Client: What is the target, and where does the binder sit?

Consultant: It is a polymerase nucleotidyl transferase domain-containing protein from Thermoprotei, possibly just one domain of it. The site spans helices, strand residues and loops, mixing hydrophobic and charged side chains. All structures and binding outcomes here are computed, with none measured.

Client: The target sequence is: MSSWVKFRFSHLRRWKEYTEKVAKAVRDLEPNAEVYVIGGVAEDRITVLSDIDILIVIKRKLNNKERKRLRVEILLRAMDAYELPFDAPVEIHLENEDEAKRFFELSKKVIRIS

The starting design, a 71-residue minibinder, is: SFFVRLLRRLGGHPPPATGAEVYESAIEALDRWSAAIEDLDISPDSRRRLRAKLDEQRRIYAELLRRERAA

Here is the predicted structure of the unmutated complex.
Amino acid sequence: MSSWVKFRFSHLRRWKEYTEKVAKAVRDLEPNAEVYVIGGVAEDRITVLSDIDILIVIKRKLNNKERKRLRVEILLRAMDAYELPFDAPVEIHLENEDEAKRFFELSKKVIRIS
Amino acid sequence: SFFVRLLRRLGGHPPPATGAEVYESAIEALDRWSAAIEDLDISPDSRRRLRAKLDEQRRIYAELLRRERAA
Repeated sequence: MSSWVKFRFSHLRRWKEYTEKVAKAVRDLEPNAEVYVIGGVAEDRITVLSDIDILIVIKRKLNNKERKRLRVEILLRAMDAYELPFDAPVEIHLENEDEAKRFFELSKKVIRIS
Repeated sequence: SFFVRLLRRLGGHPPPATGAEVYESAIEALDRWSAAIEDLDISPDSRRRLRAKLDEQRRIYAELLRRERAA
């Protein structure tokens, strides 16, 4: 098994731990937000190319500038306060309630984290 | 992660057989991130912390790349 494949799966098997770290960071910064795992992890179709897709449903509107800033602040908090690895293969989807509808409509399964 | 997203934007999956190409792409992505964070509207403290993390990760991948090339 190549070193790249081992590297990828060492992170992907920890997806529950990583999503909990992100959820704690979100709770600190946006206490009313909801956090879900979606995509291949939620639908049990993980490959070596998978991300851990995290949907964060924010209870307010954000412009693009605020969205970029909040994404960075969530990741920094998760890394600094909750020890999320910098290279953890997480992808954060920050959506308001209206934007989140397409993720729920397109997903066969979602997993609520908080 | 931004790493996987950047590889997808380049139109393909990384070859599964070599670590060197993965580390080269990761370093390129980190360099793009380092330039991009200067335009983010974040506090000076958050920018400093993010720079430090990017620099450390670059060091790690540069060493891993060096080892892969030497093997």

What happens with R to F at position 8 and R to Y at position 49?

Consultant: This mutant is predicted to bind far worse. Binder R8, in helix 1, forms a salt bridge with target D51, and binder R49, in helix 3, forms one with target D80. Aromatic rings cannot replace those positive charges, a plausible reason why no reliable pose emerges. The starting design remains the running best.

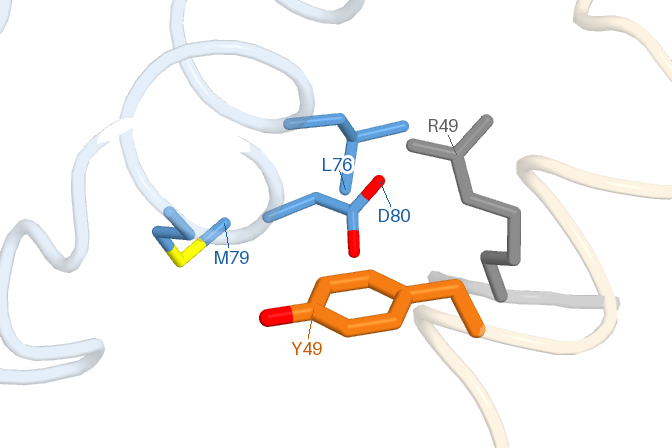
R to Y at binder position 49 near target L76, M79 and D80, with the old side chain gray, the new one orange and target residues blue. Throughout, dashed lines are the polar contacts of just the one model drawn; a bond that most other predictions lack is treated as absent in the text.

Client: What about S to D at position 46 and L to F at position 50?

Consultant: The modelled interaction gets weaker, and the pose is uncertain. In helix 3, binder S46 hydrogen bonds to target E73, while L50 rests against target L76. Aspartate may repel E73 and phenylalanine may be too bulky, but their effects cannot be separated. Neither is kept.

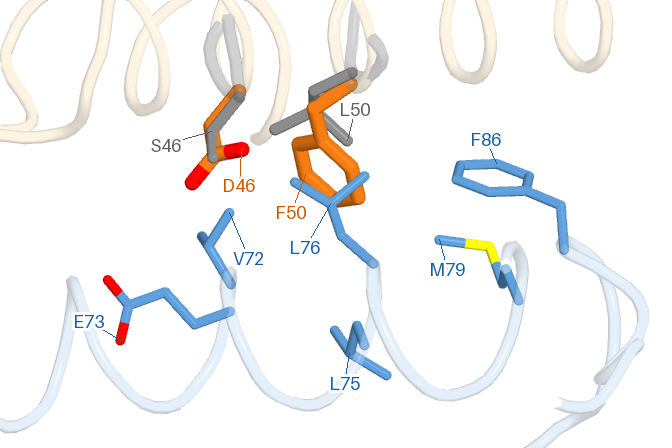
S to D at position 46 and L to F at position 50, near target E73 and L76.

Client: And V to L at position 4 with V to M at position 22?

Consultant: Predicted binding improves, making this the running best. In helix 2, binder V22 touches target W4, whereas the longer, flexible methionine reaches both W4 and F7, which may explain the gain. Binder position 4 gives up target D51 without finding a steady partner. Elsewhere, binder R5 gains a salt bridge with target E91, and binder F2 leaves target F86.

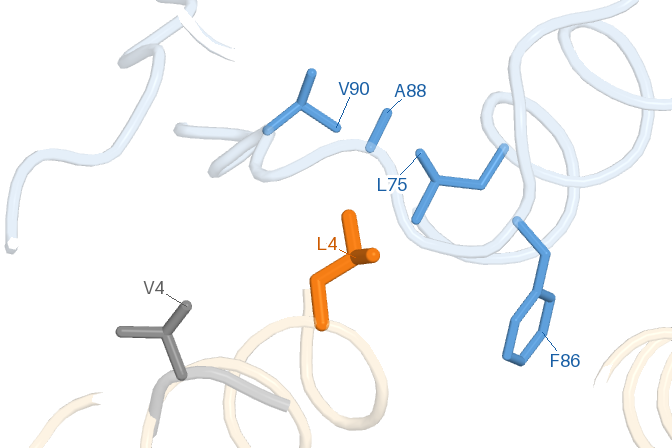
V to L at position 4, with target L75, F86, A88 and V90.

Client: How about S to D at position 1 and Y to F at position 61?

Consultant: This pair is predicted to bind worse and is dropped. Binder Y61, in helix 3, packs against target D87 and hydrogen bonds to it. Phenylalanine lacks the hydroxyl and holds no steady contact, which may be the cost. The pose also shifts, with binder position 1 going from grazing target V90 and E91 to lying against target R71.

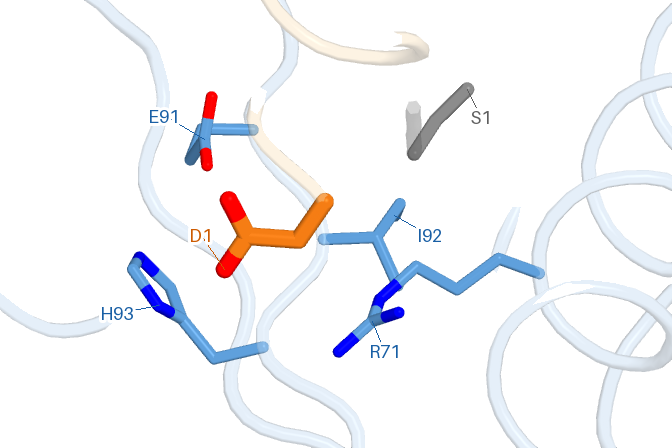
S to D at position 1, with target R71, E91, I92 and H93.

Client: What do L to W at position 4 and M to F at position 22 do?

Consultant: The modelled interaction is about unchanged, so the running best stands. The new tryptophan lies against target F7, R8, D87 and P89 and hydrogen bonds to the D87 backbone. Binder F22 keeps methionine's partners. However, binder R8 comes close to target R8, and repulsion might offset the added packing.

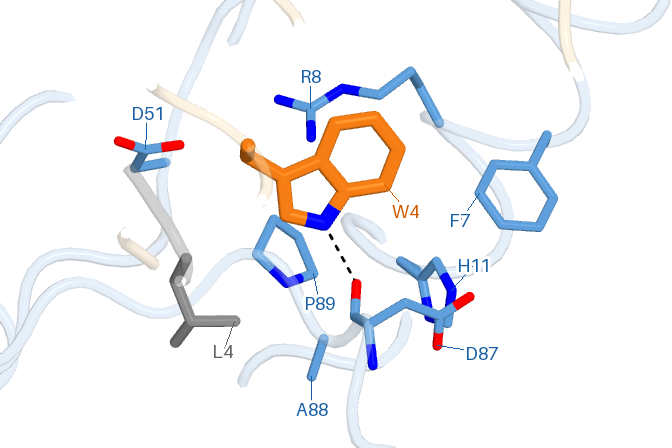
L to W at position 4, with target F7, R8, D87 and P89.

Client: Suppose we combine L to V at position 30 with S to D at position 46?

Consultant: Binding is predicted to be worse, and both are discarded. In helix 2, binder L30 reaches target F86, but the shorter valine does not. Binder D46 touches target L76, yet replaces the hydrogen bond to target E73 with neighbouring negative charges. Binder Y61 also loses its packing on target D87. Both mutants with D46 fare worse, consistent with repulsion, though neither isolates it.

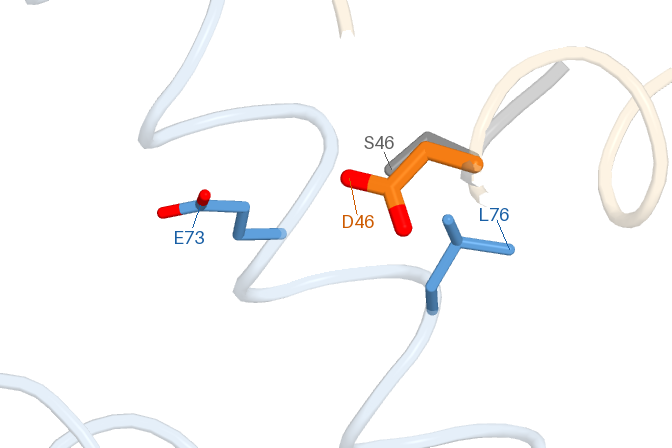
S to D at position 46, beside target E73 and L76.

Client: What about F to V at position 3 and P to V at position 16?

Consultant: Predicted binding stays much the same, and neither is adopted. Binder position 3 has no steady partner either way. The binder's loop residue P16 touches target W4 and valine loses that contact, suggesting it is dispensable here.

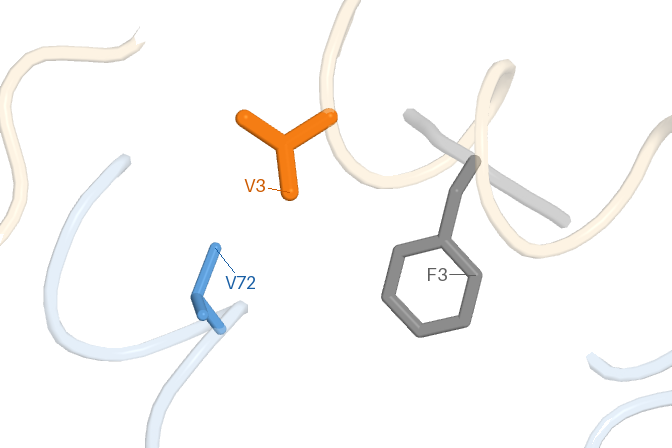
F to V at position 3, with target V72.

Client: And S to M at position 1 with K to H at position 53?

Consultant: The modelled interaction gets stronger, giving a new running best. Where serine only brushes the target, binder M1 packs against target L75 and forms a backbone hydrogen bond with target V90. In helix 3, binder H53 keeps lysine's contacts with target M79 and F86, and exchanges the salt bridge to target D80 for a hydrogen bond. A polar ring plausibly suits this mixed patch, though either substitution could supply the gain.

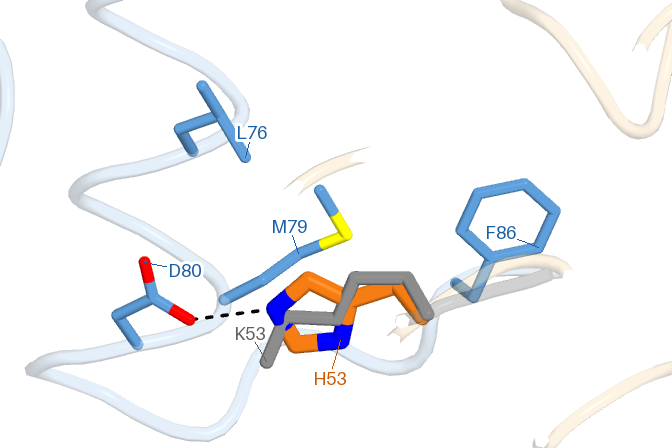
K to H at position 53, with target L76, M79, D80 and F86.

Client: What happens with M to S at position 22 and H to I at position 53?

Consultant: The modelled interaction becomes much weaker, with no dependable pose, so both are rejected. Serine is probably too small and polar to cover target W4 and F7 as methionine does. Isoleucine is hydrophobic enough for target M79 and F86, but its side chain cannot hydrogen bond to target D80.

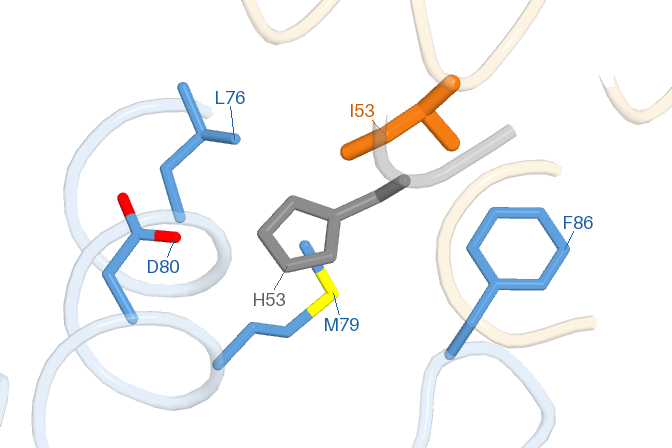
H to I at position 53, with target L76, M79, D80 and F86.

Client: How about L to E at position 30 and R to K at position 49?

Consultant: This mutant is predicted to bind much worse and cannot be placed reliably, so the running best holds. Glutamate puts a charge where leucine meets the ring of target F86, probably a poor match. Lysine keeps arginine's charge but may not reproduce its packing on target L76 and salt bridge to target D80. Either could be responsible.

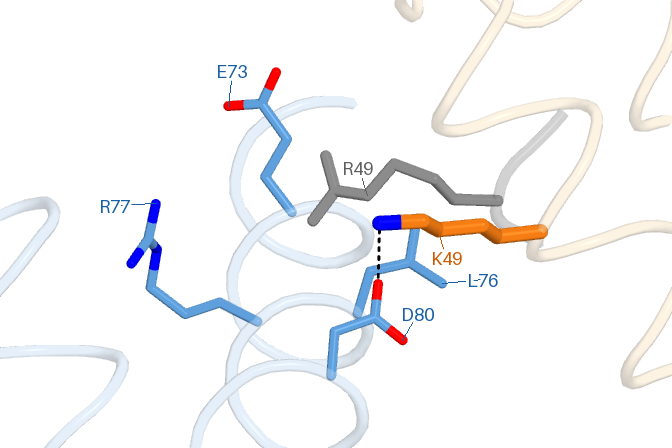
R to K at position 49, with target E73, L76, R77 and D80.

Client: And D to E at position 41 with Q to S at position 57?

Consultant: Predicted binding falls sharply, and neither is carried forward. Binder D41, in a loop, forms salt bridges with target K65 and R69, plus a backbone hydrogen bond to R69. Glutamate hardly reaches either despite having the same charge, so geometry seems to matter. In helix 3, binder Q57 contacts target F86 and D87, while the shorter serine retains only F86.

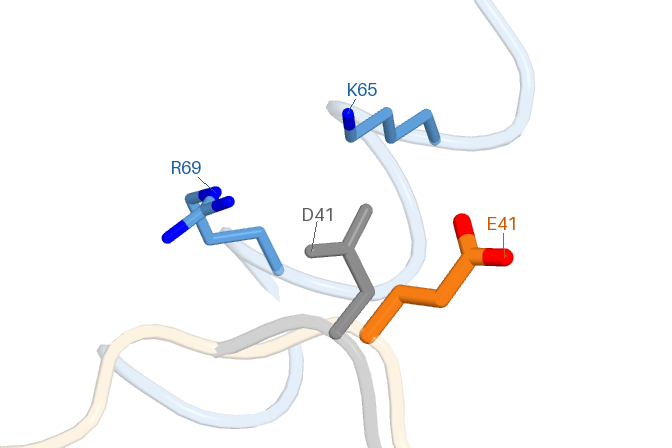
D to E at position 41, with target K65 and R69.

Client: What about A to L at position 26 and S to A at position 46?

Consultant: The pair is predicted to bind better and becomes the running best. In helix 2, binder A26 has no steady partner, but leucine reaches target F7, plausibly adding hydrophobic burial. Binder A46 gives up the hydrogen bond to target E73 and only skims E73 and L76. That bond appears expendable, which suggests aspartate's drawback here is its charge or size.

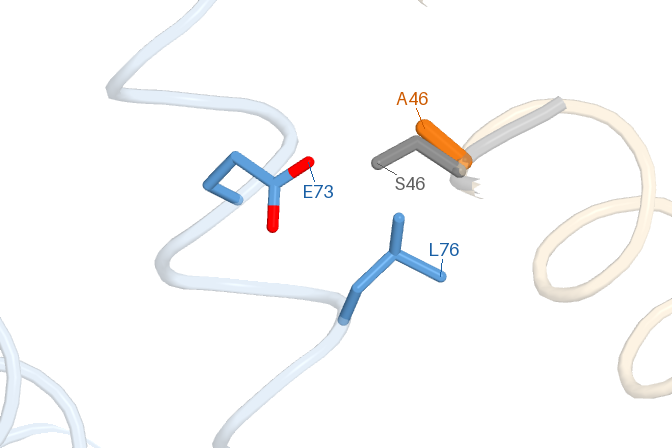
S to A at position 46, beside target E73 and L76.

Client: What do L to V at position 4 and W to T at position 33 do?

Consultant: They strengthen the modelled interaction, and both join the running best. Binder L4, by now against target V90 and E91, reverts to valine and meets target P89. Binder position 33, in helix 2, only grazes target F86 before and after. Binder F3 gains target D87 and binder L50 gains target V72, so the binder may settle more snugly, though the contacts give no clear cause.

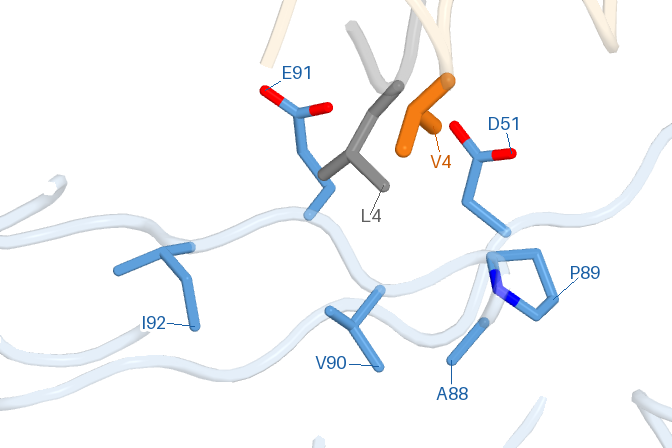
L to V at position 4, with target P89, V90 and E91.

Client: And G to V at position 12 with P to G at position 14?

Consultant: There is little change in predicted binding, and neither is kept. Binder position 12, in helix 1, just brushes target L49 with either residue, and loop position 14 has no steady partner. Both seem peripheral.

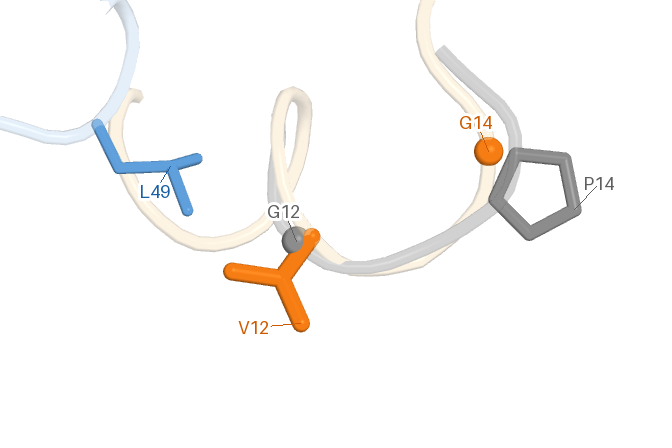
G to V at position 12 and P to G at position 14, with target L49.

Client: How about V to Q at position 4 and I to L at position 27?

Consultant: The modelled interaction holds about level, leaving the running best in place. Binder Q4 touches target A88 as well as P89, while position 27, in helix 2, stays without steady contact. Binder R5 gains a salt bridge with target E91, and binder P15 loses target W4. Position 4 appears to tolerate varied side chains.

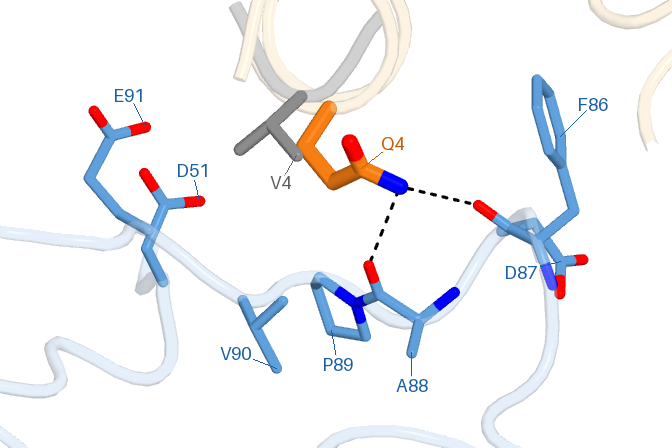
V to Q at position 4, with target A88 and P89.

Client: What happens with L to V at position 7 and L to H at position 50?

Consultant: Predicted binding is far worse, with no trustworthy pose, and both are dropped. Binder L50 packs against target V72 and L76, a hydrophobic patch that probably disfavors histidine. Binder L7 only skims target W4, F7, R8 and D87, but valine's lower helix propensity could unsettle helix 1.

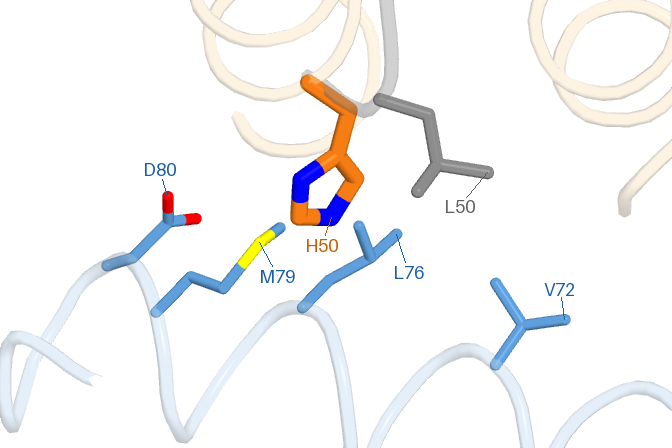
L to H at position 50, with target V72, L76, M79 and D80.

Client: Which design is best overall?

Consultant: The one obtained with L to V at position 4 and W to T at position 33. It differs from the start at M1, M22, L26, T33, A46 and H53, and is predicted to bind far better, with a confidently modelled interface.

Its sequence is: MFFVRLLRRLGGHPPPATGAEMYESLIEALDRTSAAIEDLDISPDARRRLRAHLDEQRRIYAELLRRERAA

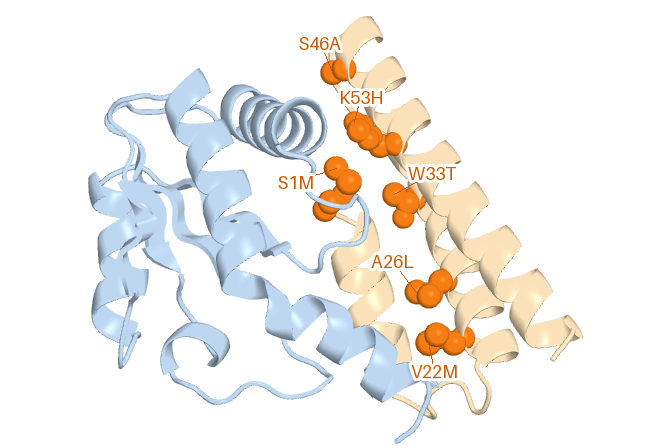
The final complex, with the target pale blue, the binder pale orange and side chains that differ from the start as orange spheres.

Client: So what does this target want from a binder?

Consultant: Every substitution comes paired, so individual preferences are inferences. The predictions favor sizeable hydrophobic side chains at binder positions 22 and 26 against target W4 and F7, leucines at 30 and 54 against target F86, and I42 and L50 against the target's V72 and L76 patch.

Around those, they favor well-placed polar partners: binder R8 for target D51, D41 for target K65 and R69, R49 for target E73 and D80, H53 for target D80, and Q57 and Y61 for target D87. Position 46 does well small and neutral.

They disfavor negative charge beside target E73, polar residues at binder positions 22, 30 and 50, and removing the groups that pair with target aspartates. Even swaps that preserve charge, at positions 41 and 49, appear in mutants predicted to bind far worse.